# Side-chain changes in an antibody Fv modelled against GlmS

The antibody covered a patch of helices and adjoining loops on glutamine--fructose-6-phosphate aminotransferase (GlmS) from Sulfurisphaera tokodaii. The helices presented tyrosines and a methionine among polar side chains, while one loop carried a cluster of positive charges. All structures and binding outcomes described here were computed, and none was measured.

Target sequence: VIEEIKNAERVIVIGAGTSYHAGLYFSIELNRLGINSLPVIASEYYNVRSKKGDLVFAISQSGETIDVLQGIRMMRNSGAKIISLTNVIESAIARESDYKIYMRAGPEIGVAATKTFTTQLASILFILSVLKKENLKKMEK

Starting heavy-chain and light-chain sequences: VH: EVQLVQSGAEVKKPGATVKISCKVSGGTFSSYAIHWVQQAPGKGLEWMGRINPSGGSTYYNQKFKDKATITADKSTDTAYMELSSLRSEDTAVYFCARGTYSSWSAPDYFDYWGQGTLVTVSS VL: DIQMTQSPSSVSASVGDRVTITCKASQGIDSYVAWYQQKPGKAPKLLIYAADSLQSGVPSRFSGSGSGTDFTLTISSLQPEDFATYYCQQYDSYTFGGGTKVEIK

Structure prediction before any mutation:
């Protein structure tokens, strides 16, 4: 996943509701690291023309958010690669993704629904921390 | 298993109307646009138009906008194409095909096709 | 109006041959190209999407390449079941190439 983000020509981050806001934060921080990124409100996915070389980072706790699913289907039509960030193994979004990140493994019954944004943000912060470490190594050279 | 099953062959006189059905089984009908493609005898493929079944919005190839009317019935998972004022040059096989998402106007290819419906217009 | 110029219109080939079919778009269409196979009396079957992505269930002897305006479908080793007509399609606004009939030599 980290290598795909580093090698992408553009990282499109798609989400609905609170997932969009988590994605917006991620996209802003990617741009600050010099990684071209575009945040997309899932219901407006059709306003984005994807291209080969794009990486689509799809955020959906349930893995069943219809606008996100429609958006990744459209964007795959250009040959873009899809990374999903979900909490549900074998959800529609996960099954249709090239790479899958699961926010938590194991029994997360009940409590996970009330912590959706926090879990998404934690995953995003971990990804960003690894990218920042890689960027600092590059600067030391 | 997604299947698109079209209505049977039709023989019509010039000036008549024909309505071709395309029943979709498997998958969620409203999640995928339905497209229509003409293939005249011995000729290639030509896109005619599409419908987004969830909202009923349509988009037509300008060549066919006054010839074809595309509709959908979500209660029966069936798309329809009506051809009006038939002429001999409308003799062709007509295919329905499924897109990969339910866009109103975005790039899409066709992963599942109906078997085709031959419409013959003769006097 | 995006035209797709497909060539050749037909090719005569033997089992085991490498077959190359090309399509040229009248303007840039990125990678929004699909390739279909059609046998007589049958519906088209999707082979390739996004110019070079192989559809599930399609044998690996089929491959696509190209971007922008020039696109190629290659059959690396022709099999008896591959004798058919092949169409490219740009799916930015849905125009098909004229088709290429692959026939037994």
């Amino acid at each position: 996943v980290i290598e795909e983000i580093k090698n992408a020509e553009r990282v499109i981050v798609i989400g609905a509701g609170t997932s969009y806001h988590a994605g917006l934060y991620f996209s802003i921080e990617l741009n600050r690291l010099g990684i071209n990124s575009l945040p997309v409100i899932a219901s407006e996915y059709y306003n984005v023309r994807s291209k080969k070389g794009d990486l689509v980072f799809a955020i959906s706790q349930s893995g069943e958010t219809i606008d996100v699913l429609q958006g990744i289907r459209m964007m795959r039509n250009s040959g873009a690669k899809i990374i999903s960030l979900t909490n549900v193994i074998e959800s529609a979004i996960a099954r249709e993704s090239d790479y899958k990140i699961y926010m938590r493994a194991g029994p997360e019954i009940g409590v996970a629904a009330t912590k959706t944004f926090t879990t998404q943000l934690a995953s995003i912060l971990f990804i960003l921390s690894v990218l920042k470490k890689e960027n600092l190594k590059k600067m030391e050279k | 298993e997604v299947q698109l099953v079209q209505s049977g062959a039709e023989v019509k006189k010039p000036g008549a109307t024909v309505k071709i059905s395309c029943k979709v089984s498997g998958g969620t009908f409203s999640s995928y646009a339905i497209h229509w493609v003409q293939q005249a005898p011995g000729k290639g493929l030509e896109w005619m138009g599409r419908i987004n079944p969830s909202g009923g919005s349509t988009y037509y190839n300008q060549k066919f906008k006054d010839k074809a009317t595309i509709t959908a019935d979500k209660s029966t998972d069936t798309a329809y194409m009506e051809l009006s004022s038939l002429r001999s040059e409308d003799t062709a096989v007509y295919f329905c095909a499924r897109g990969t998402y339910s866009s109103w106007s975005a790039p899409d290819y066709f992963d599942y096709w109906g078997q085709g419906t031959l419409v013959t217009v003769s006097s | 109006d995006i035209q797709m110029t497909q060539s050749p219109s037909s090719v005569s080939a033997s089992v085991g041959d490498r077959v190359t079919i090309t399509c040229k778009a009248s303007q840039g269409i990125d990678s929004y190209v699909a390739w279909y196979q059609q046998k007589p009396g049958k519906a088209p079957k999707l082979l390739i999407y996004a110019a070079d992505s192989l559809q599930s269930g399609v044998p690996s002897r089929f491959s696509g390449s190209g971007s922008g305006t020039d696109f190629t479908l290659t059959i690396s080793s022709l099999q008896p079941e591959d004798f058919a007509t092949y169409y490219c399609q740009q799916y930015d606004s849905y125009t098909f190439g004229g088709g290429t009939k692959v026939e037994i030599k």

Residues were numbered sequentially along each chain shown, not by an antibody convention.

In the starting model, heavy-chain CDR-H3 lay across target Y45, Y46, Q70, R73, M74 and N77, with CDR-H1 also reaching Q70 and R73. The light chain met target R49, S50, K52, N77 and S78. Each variant was made from the best design so far, called the parent, and compared with it.

## Heavy-chain A33T and S103G

Heavy-chain A33T and S103G together left predicted affinity about the same. Neither alanine nor threonine at position 33 engaged the target consistently, and glycine at 103 only grazed target Y45, as serine had. The parent was retained.

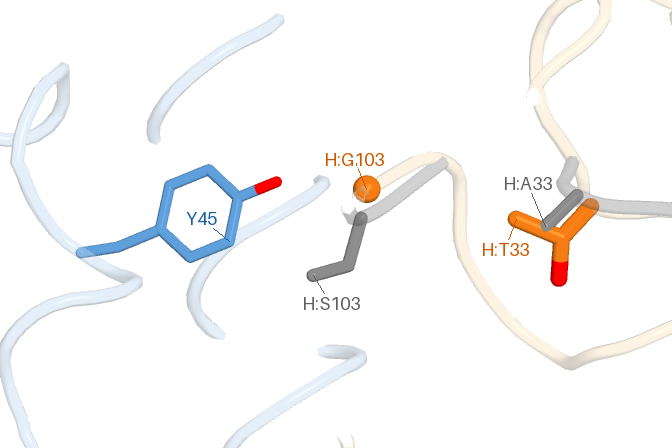
Heavy-chain S103G and A33T are shown with target Y45, with old side chains in gray, new ones in orange and target residues in blue. In every panel, a dashed line is a polar contact in that particular model; the description keeps to bonds found in a majority of the models.

## Heavy-chain Y101L and light-chain D30T

Heavy-chain Y101L with light-chain D30T was predicted to be severely damaging and was discarded. The tyrosine had rested against target Y45, R73 and M74, and the aspartate had formed a salt bridge with target R49. The variant could not be placed reliably. Losing the broad aromatic face, the charge or both may have been responsible.

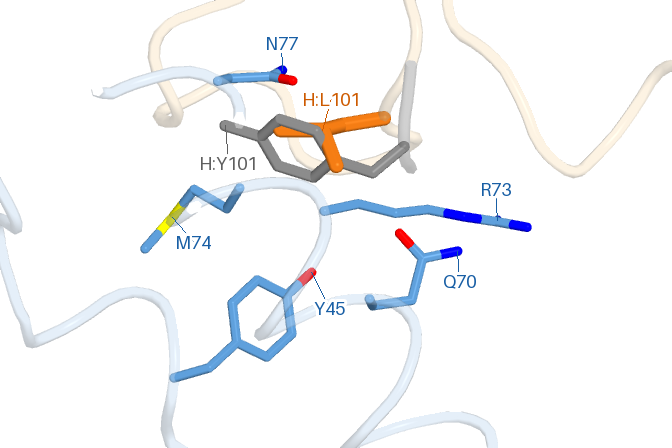
Heavy-chain Y101L is shown with target Y45, Q70, R73, M74 and N77.

## Heavy-chain S103G and S105V

With heavy-chain S103G and S105V, predicted affinity increased, and this variant became the parent. Position 103 went from brushing target Y45 to forming a backbone hydrogen bond with target Q70, while position 105 still made no lasting contact. Glycine permits unusual backbone angles, which may have helped the loop settle. However, S103G had brought no gain alongside A33T, so the credit belonged to the pair.

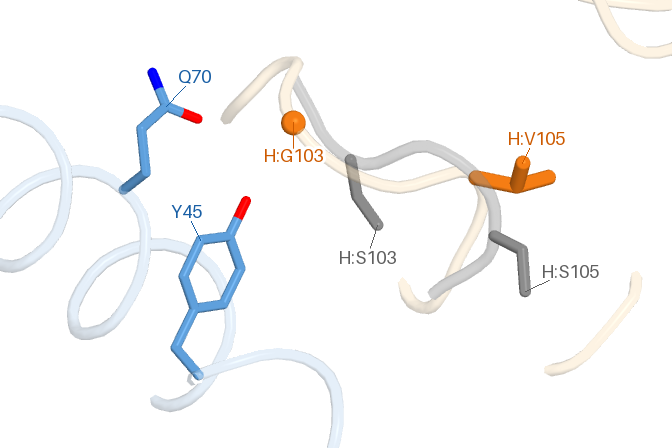
Heavy-chain S103G and S105V are shown with target Y45 and Q70.

## Heavy-chain V105T and light-chain D30E

Heavy-chain V105T and light-chain D30E were predicted to be tolerated, without displacing the parent. Threonine, like the similarly shaped valine, had no regular target partner. Glutamate preserved the salt bridge to target R49, suggesting that this site could accommodate a longer acid.

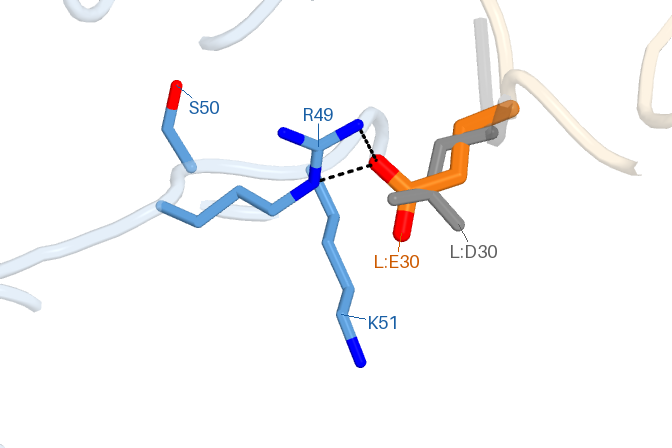
Light-chain D30E is shown with target R49, S50 and K51.

## Heavy-chain Y32E and light-chain D30W

Combining heavy-chain Y32E with light-chain D30W sharply decreased predicted affinity, so the parent stood. The tyrosine had lain against target R73 and hydrogen-bonded to it, while the aspartate had paired with target R49. No dependable binding geometry emerged. Although glutamate can pair with arginine, it lacks tyrosine's flat surface, and tryptophan replaced a charge with bulk. Either change could have caused the decline.

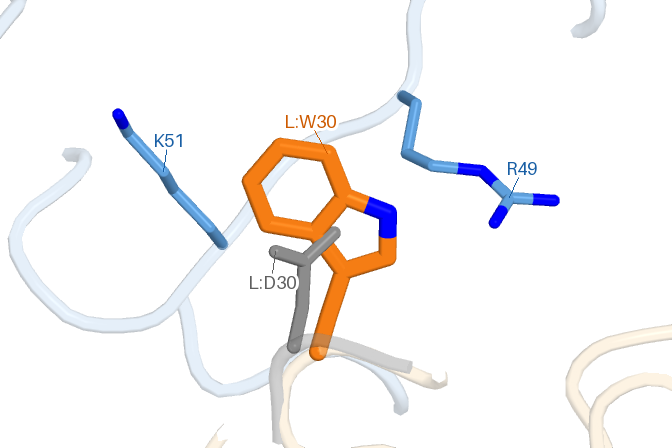
Light-chain D30W is shown with target R49 and K51.

## Heavy-chain W104Y and V105T with light-chain A50G

Heavy-chain W104Y and V105T with light-chain A50G were neither favored nor disfavored by the calculation, and the parent was kept. Tyrosine took over tryptophan's contact with target Y46, and position 105 stayed unengaged. The light-chain glycine kept the backbone hydrogen bond to target K52 but lost alanine's packing against target S78. A new hydrogen bond from light-chain S31 to the backbone of target S78 may have compensated.

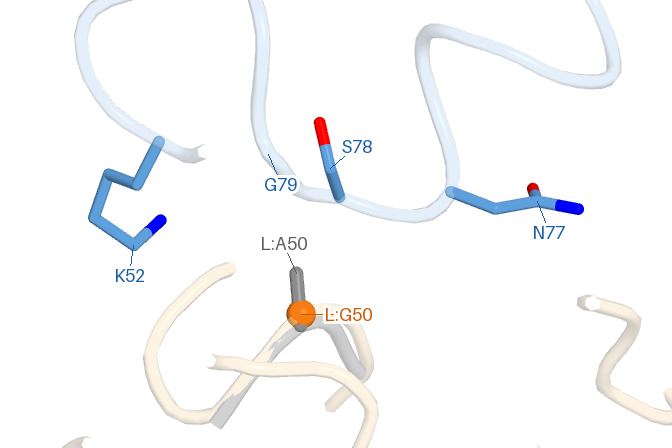
Light-chain A50G is shown with target K52, N77, S78 and G79.

## Light-chain D30E, Y32L and A50N

Light-chain D30E, Y32L and A50N were strongly disfavored by the calculation and were dropped. In the parent, light-chain Y32 had nestled among target R49, N77 and S78 and hydrogen-bonded to the target S50 backbone, while light-chain A50 had met target K52 and S78. The variant's placement was uncertain. Because D30E had been tolerated earlier, loss of the ring or crowding by asparagine seemed likelier causes.

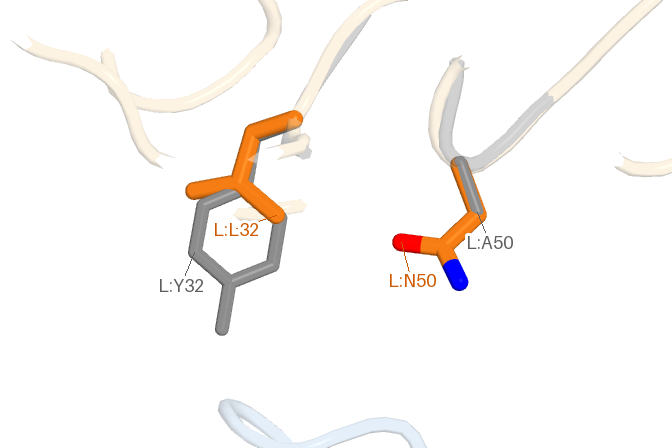
Light-chain Y32L and A50N are shown with the parent laid onto the new pose and no target residue near enough to draw.

## Heavy-chain Y59S, W104Y and V105T

Heavy-chain Y59S, W104Y and V105T were predicted to be advantageous and were all carried forward. Position 104 still leaned on target Y46, and positions 59 and 105 had no persistent contact before or after, so the contacts did not explain the gain. W104Y and V105T had been neutral alongside light-chain A50G, which pointed toward Y59S without isolating it.

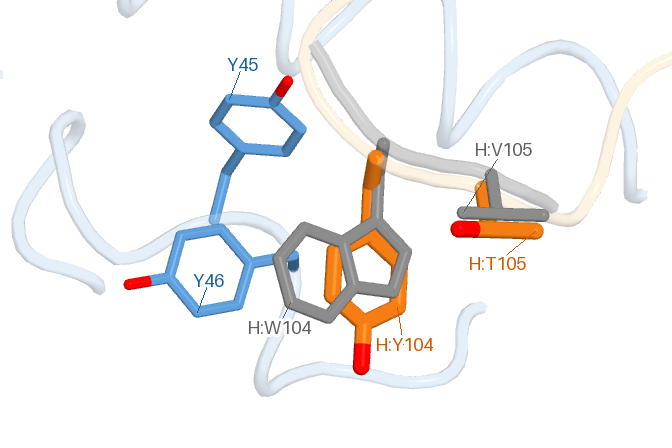
Heavy-chain W104Y and V105T are shown with target Y45 and Y46.

## Heavy-chain S31N and S59Y

Heavy-chain S31N with the reversion S59Y decreased predicted affinity, and neither was adopted. Asparagine kept the backbone hydrogen bond to target Q70, and position 59 remained without a partner. Elsewhere, heavy-chain Y101 lost its packing against target R73, and heavy-chain S102 and G103 lost their backbone hydrogen bonds to target Q70. One or both changes may have shifted CDR-H3 indirectly.

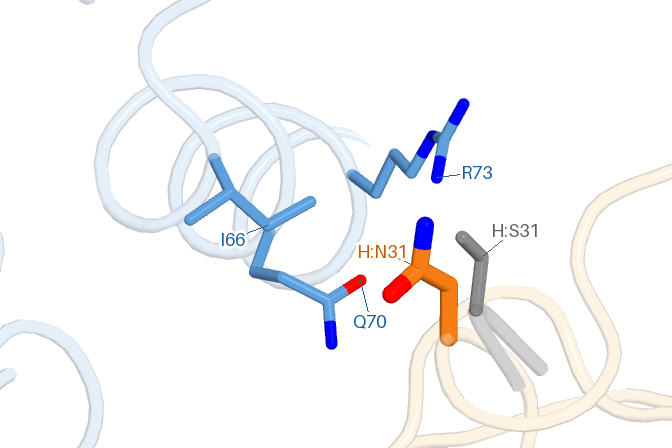
Heavy-chain S31N is shown with target I66, Q70 and R73.

## Heavy-chain N52D with light-chain S53D and S93D

Heavy-chain N52D with light-chain S53D and S93D made little difference to predicted affinity, leaving the parent in place. Of the new acids, only light-chain D53 engaged the target, turning a glancing contact with K52 into a salt bridge. Hydrogen bonds also appeared from heavy-chain D108 to target N77 and from light-chain S31 to the target S78 backbone. Heavy-chain G103, however, lost its backbone hydrogen bonds to target Y45 and Q70, possibly cancelling these gains.

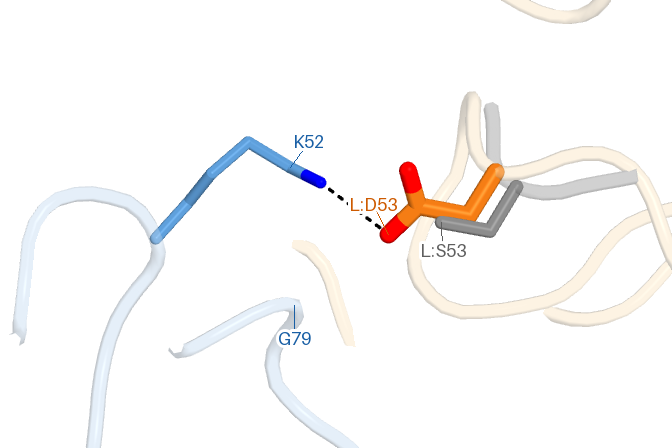
Light-chain S53D is shown with target K52 and G79.

## Heavy-chain T28E with light-chain K24Q, V33L, S53D and S93D

Heavy-chain T28E with light-chain K24Q, V33L, S53D and S93D was slightly favored by the calculation and became the parent. Light-chain D53 again formed a salt bridge with target K52, while the other changed positions had no sustained contact in either design. A more negative binder plausibly suited this basic surface, but the small gain could not be assigned to any single change.

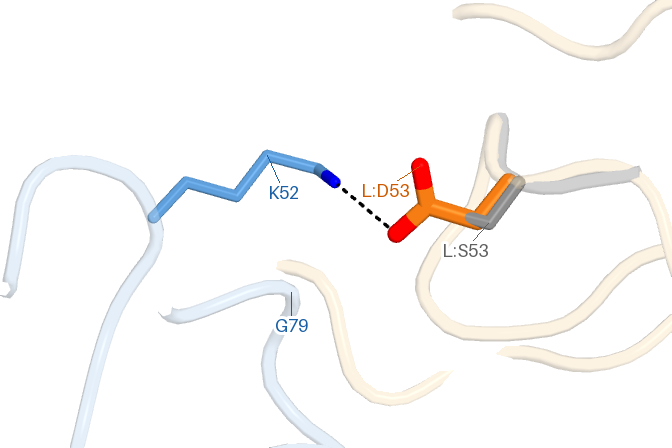
Light-chain S53D is shown beside target K52 and G79.

## Heavy-chain S31H

Heavy-chain S31H was predicted to be tolerated but no better, and was not kept. Histidine retained the backbone hydrogen bond to target Q70, reached target I66 and hydrogen-bonded to target R73, which also gained a salt bridge with heavy-chain E28. Meanwhile, heavy-chain S102 and G103 lost their backbone hydrogen bonds to target Q70. The gains in CDR-H1 appeared to be offset in CDR-H3.

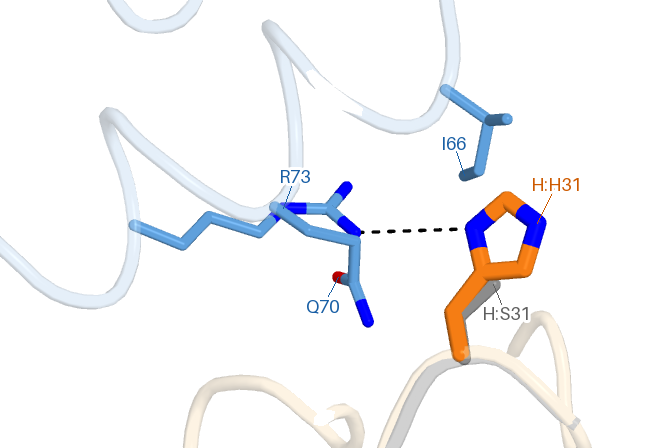
Heavy-chain S31H is shown with target I66, Q70 and R73.

## Heavy-chain E28T and light-chain G28E

After heavy-chain E28T and light-chain G28E, predicted affinity was essentially unchanged, and the parent remained. Neither position held a stable target contact before or after, although heavy-chain G103 lost its backbone hydrogen bond to target Y45. Moving an acid between these sites preserved net charge, which may explain the indifference.

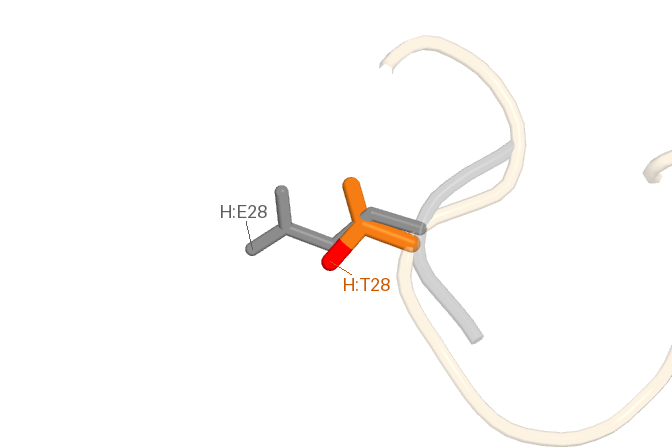
Heavy-chain E28T is shown with no target residue near enough to draw.

## Light-chain D30S

Light-chain D30S alone was predicted to be damaging and was rejected. Aspartate had formed a salt bridge with target R49 and rested against target K51, whereas serine merely skimmed K51. Heavy-chain G103 also lost its backbone hydrogen bond to target Y45, but the preceding variant had tolerated that loss. Together with the tolerance of D30E, this suggested that the negative charge mattered.

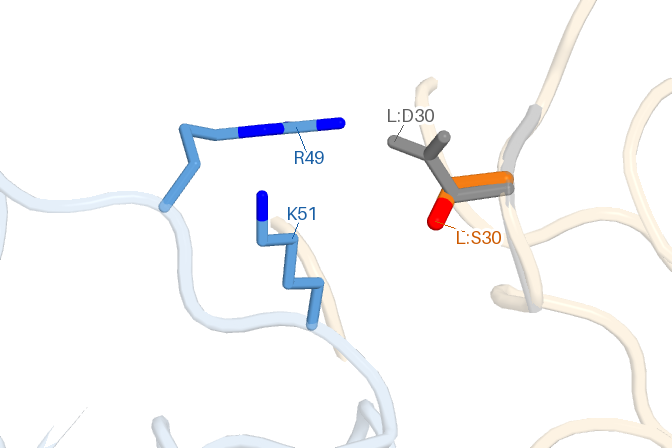
Light-chain D30S is shown with target R49 and K51.

## The resulting design

The best design overall was the variant that introduced heavy-chain T28E with light-chain K24Q, V33L, S53D and S93D. Relative to the start, it also carried heavy-chain Y59S, S103G, W104Y and S105T. Its predicted affinity was far higher than that of the starting design, and its interface was modelled with confidence.

Final sequences: VH: EVQLVQSGAEVKKPGATVKISCKVSGGEFSSYAIHWVQQAPGKGLEWMGRINPSGGSTSYNQKFKDKATITADKSTDTAYMELSSLRSEDTAVYFCARGTYSGYTAPDYFDYWGQGTLVTVSS VL: DIQMTQSPSSVSASVGDRVTITCQASQGIDSYLAWYQQKPGKAPKLLIYAADDLQSGVPSRFSGSGSGTDFTLTISSLQPEDFATYYCQQYDDYTFGGGTKVEIK

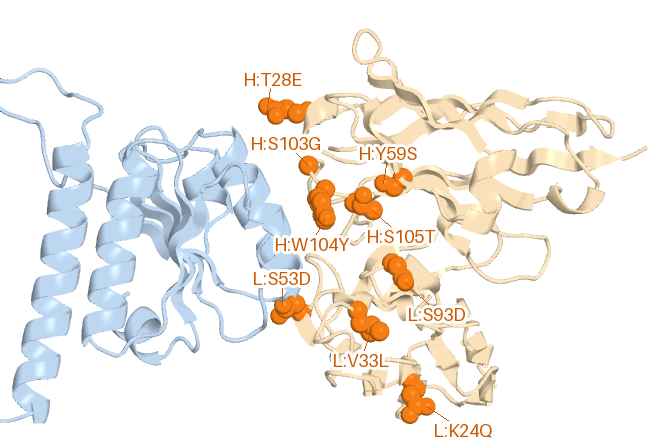
The whole final complex is shown with the target in pale blue, the binder in pale orange and side chains that differ from the start as orange spheres.

## What the predictions favored

Over the target helices, the predictions favored aromatic side chains: heavy-chain Y32 against R73, heavy-chain Y101 against Y45, R73 and M74, and tyrosine or tryptophan at heavy-chain 104 against Y46. Heavy-chain S31, S102 and a flexible G103 supplied backbone hydrogen bonds to target Q70. Heavy-chain T100, P107 and Y109 and light-chain Y91 surrounded target N77, although they were never varied.

Along the basic loop, the favored binder offered acids, with light-chain D30 (or glutamate) and D92 facing target R49, and light-chain D52 and D53 facing target K52. Light-chain Y32 spanned loop and helix, and light-chain position 50 stayed small.

The calculations argued against removing the acid at light-chain 30. They also cautioned against replacing heavy-chain Y32, heavy-chain Y101 or light-chain Y32 with nonaromatic residues, though that evidence came only from combined changes. Added contacts brought no predicted benefit when the CDR-H3 backbone lost hydrogen bonds to target Q70.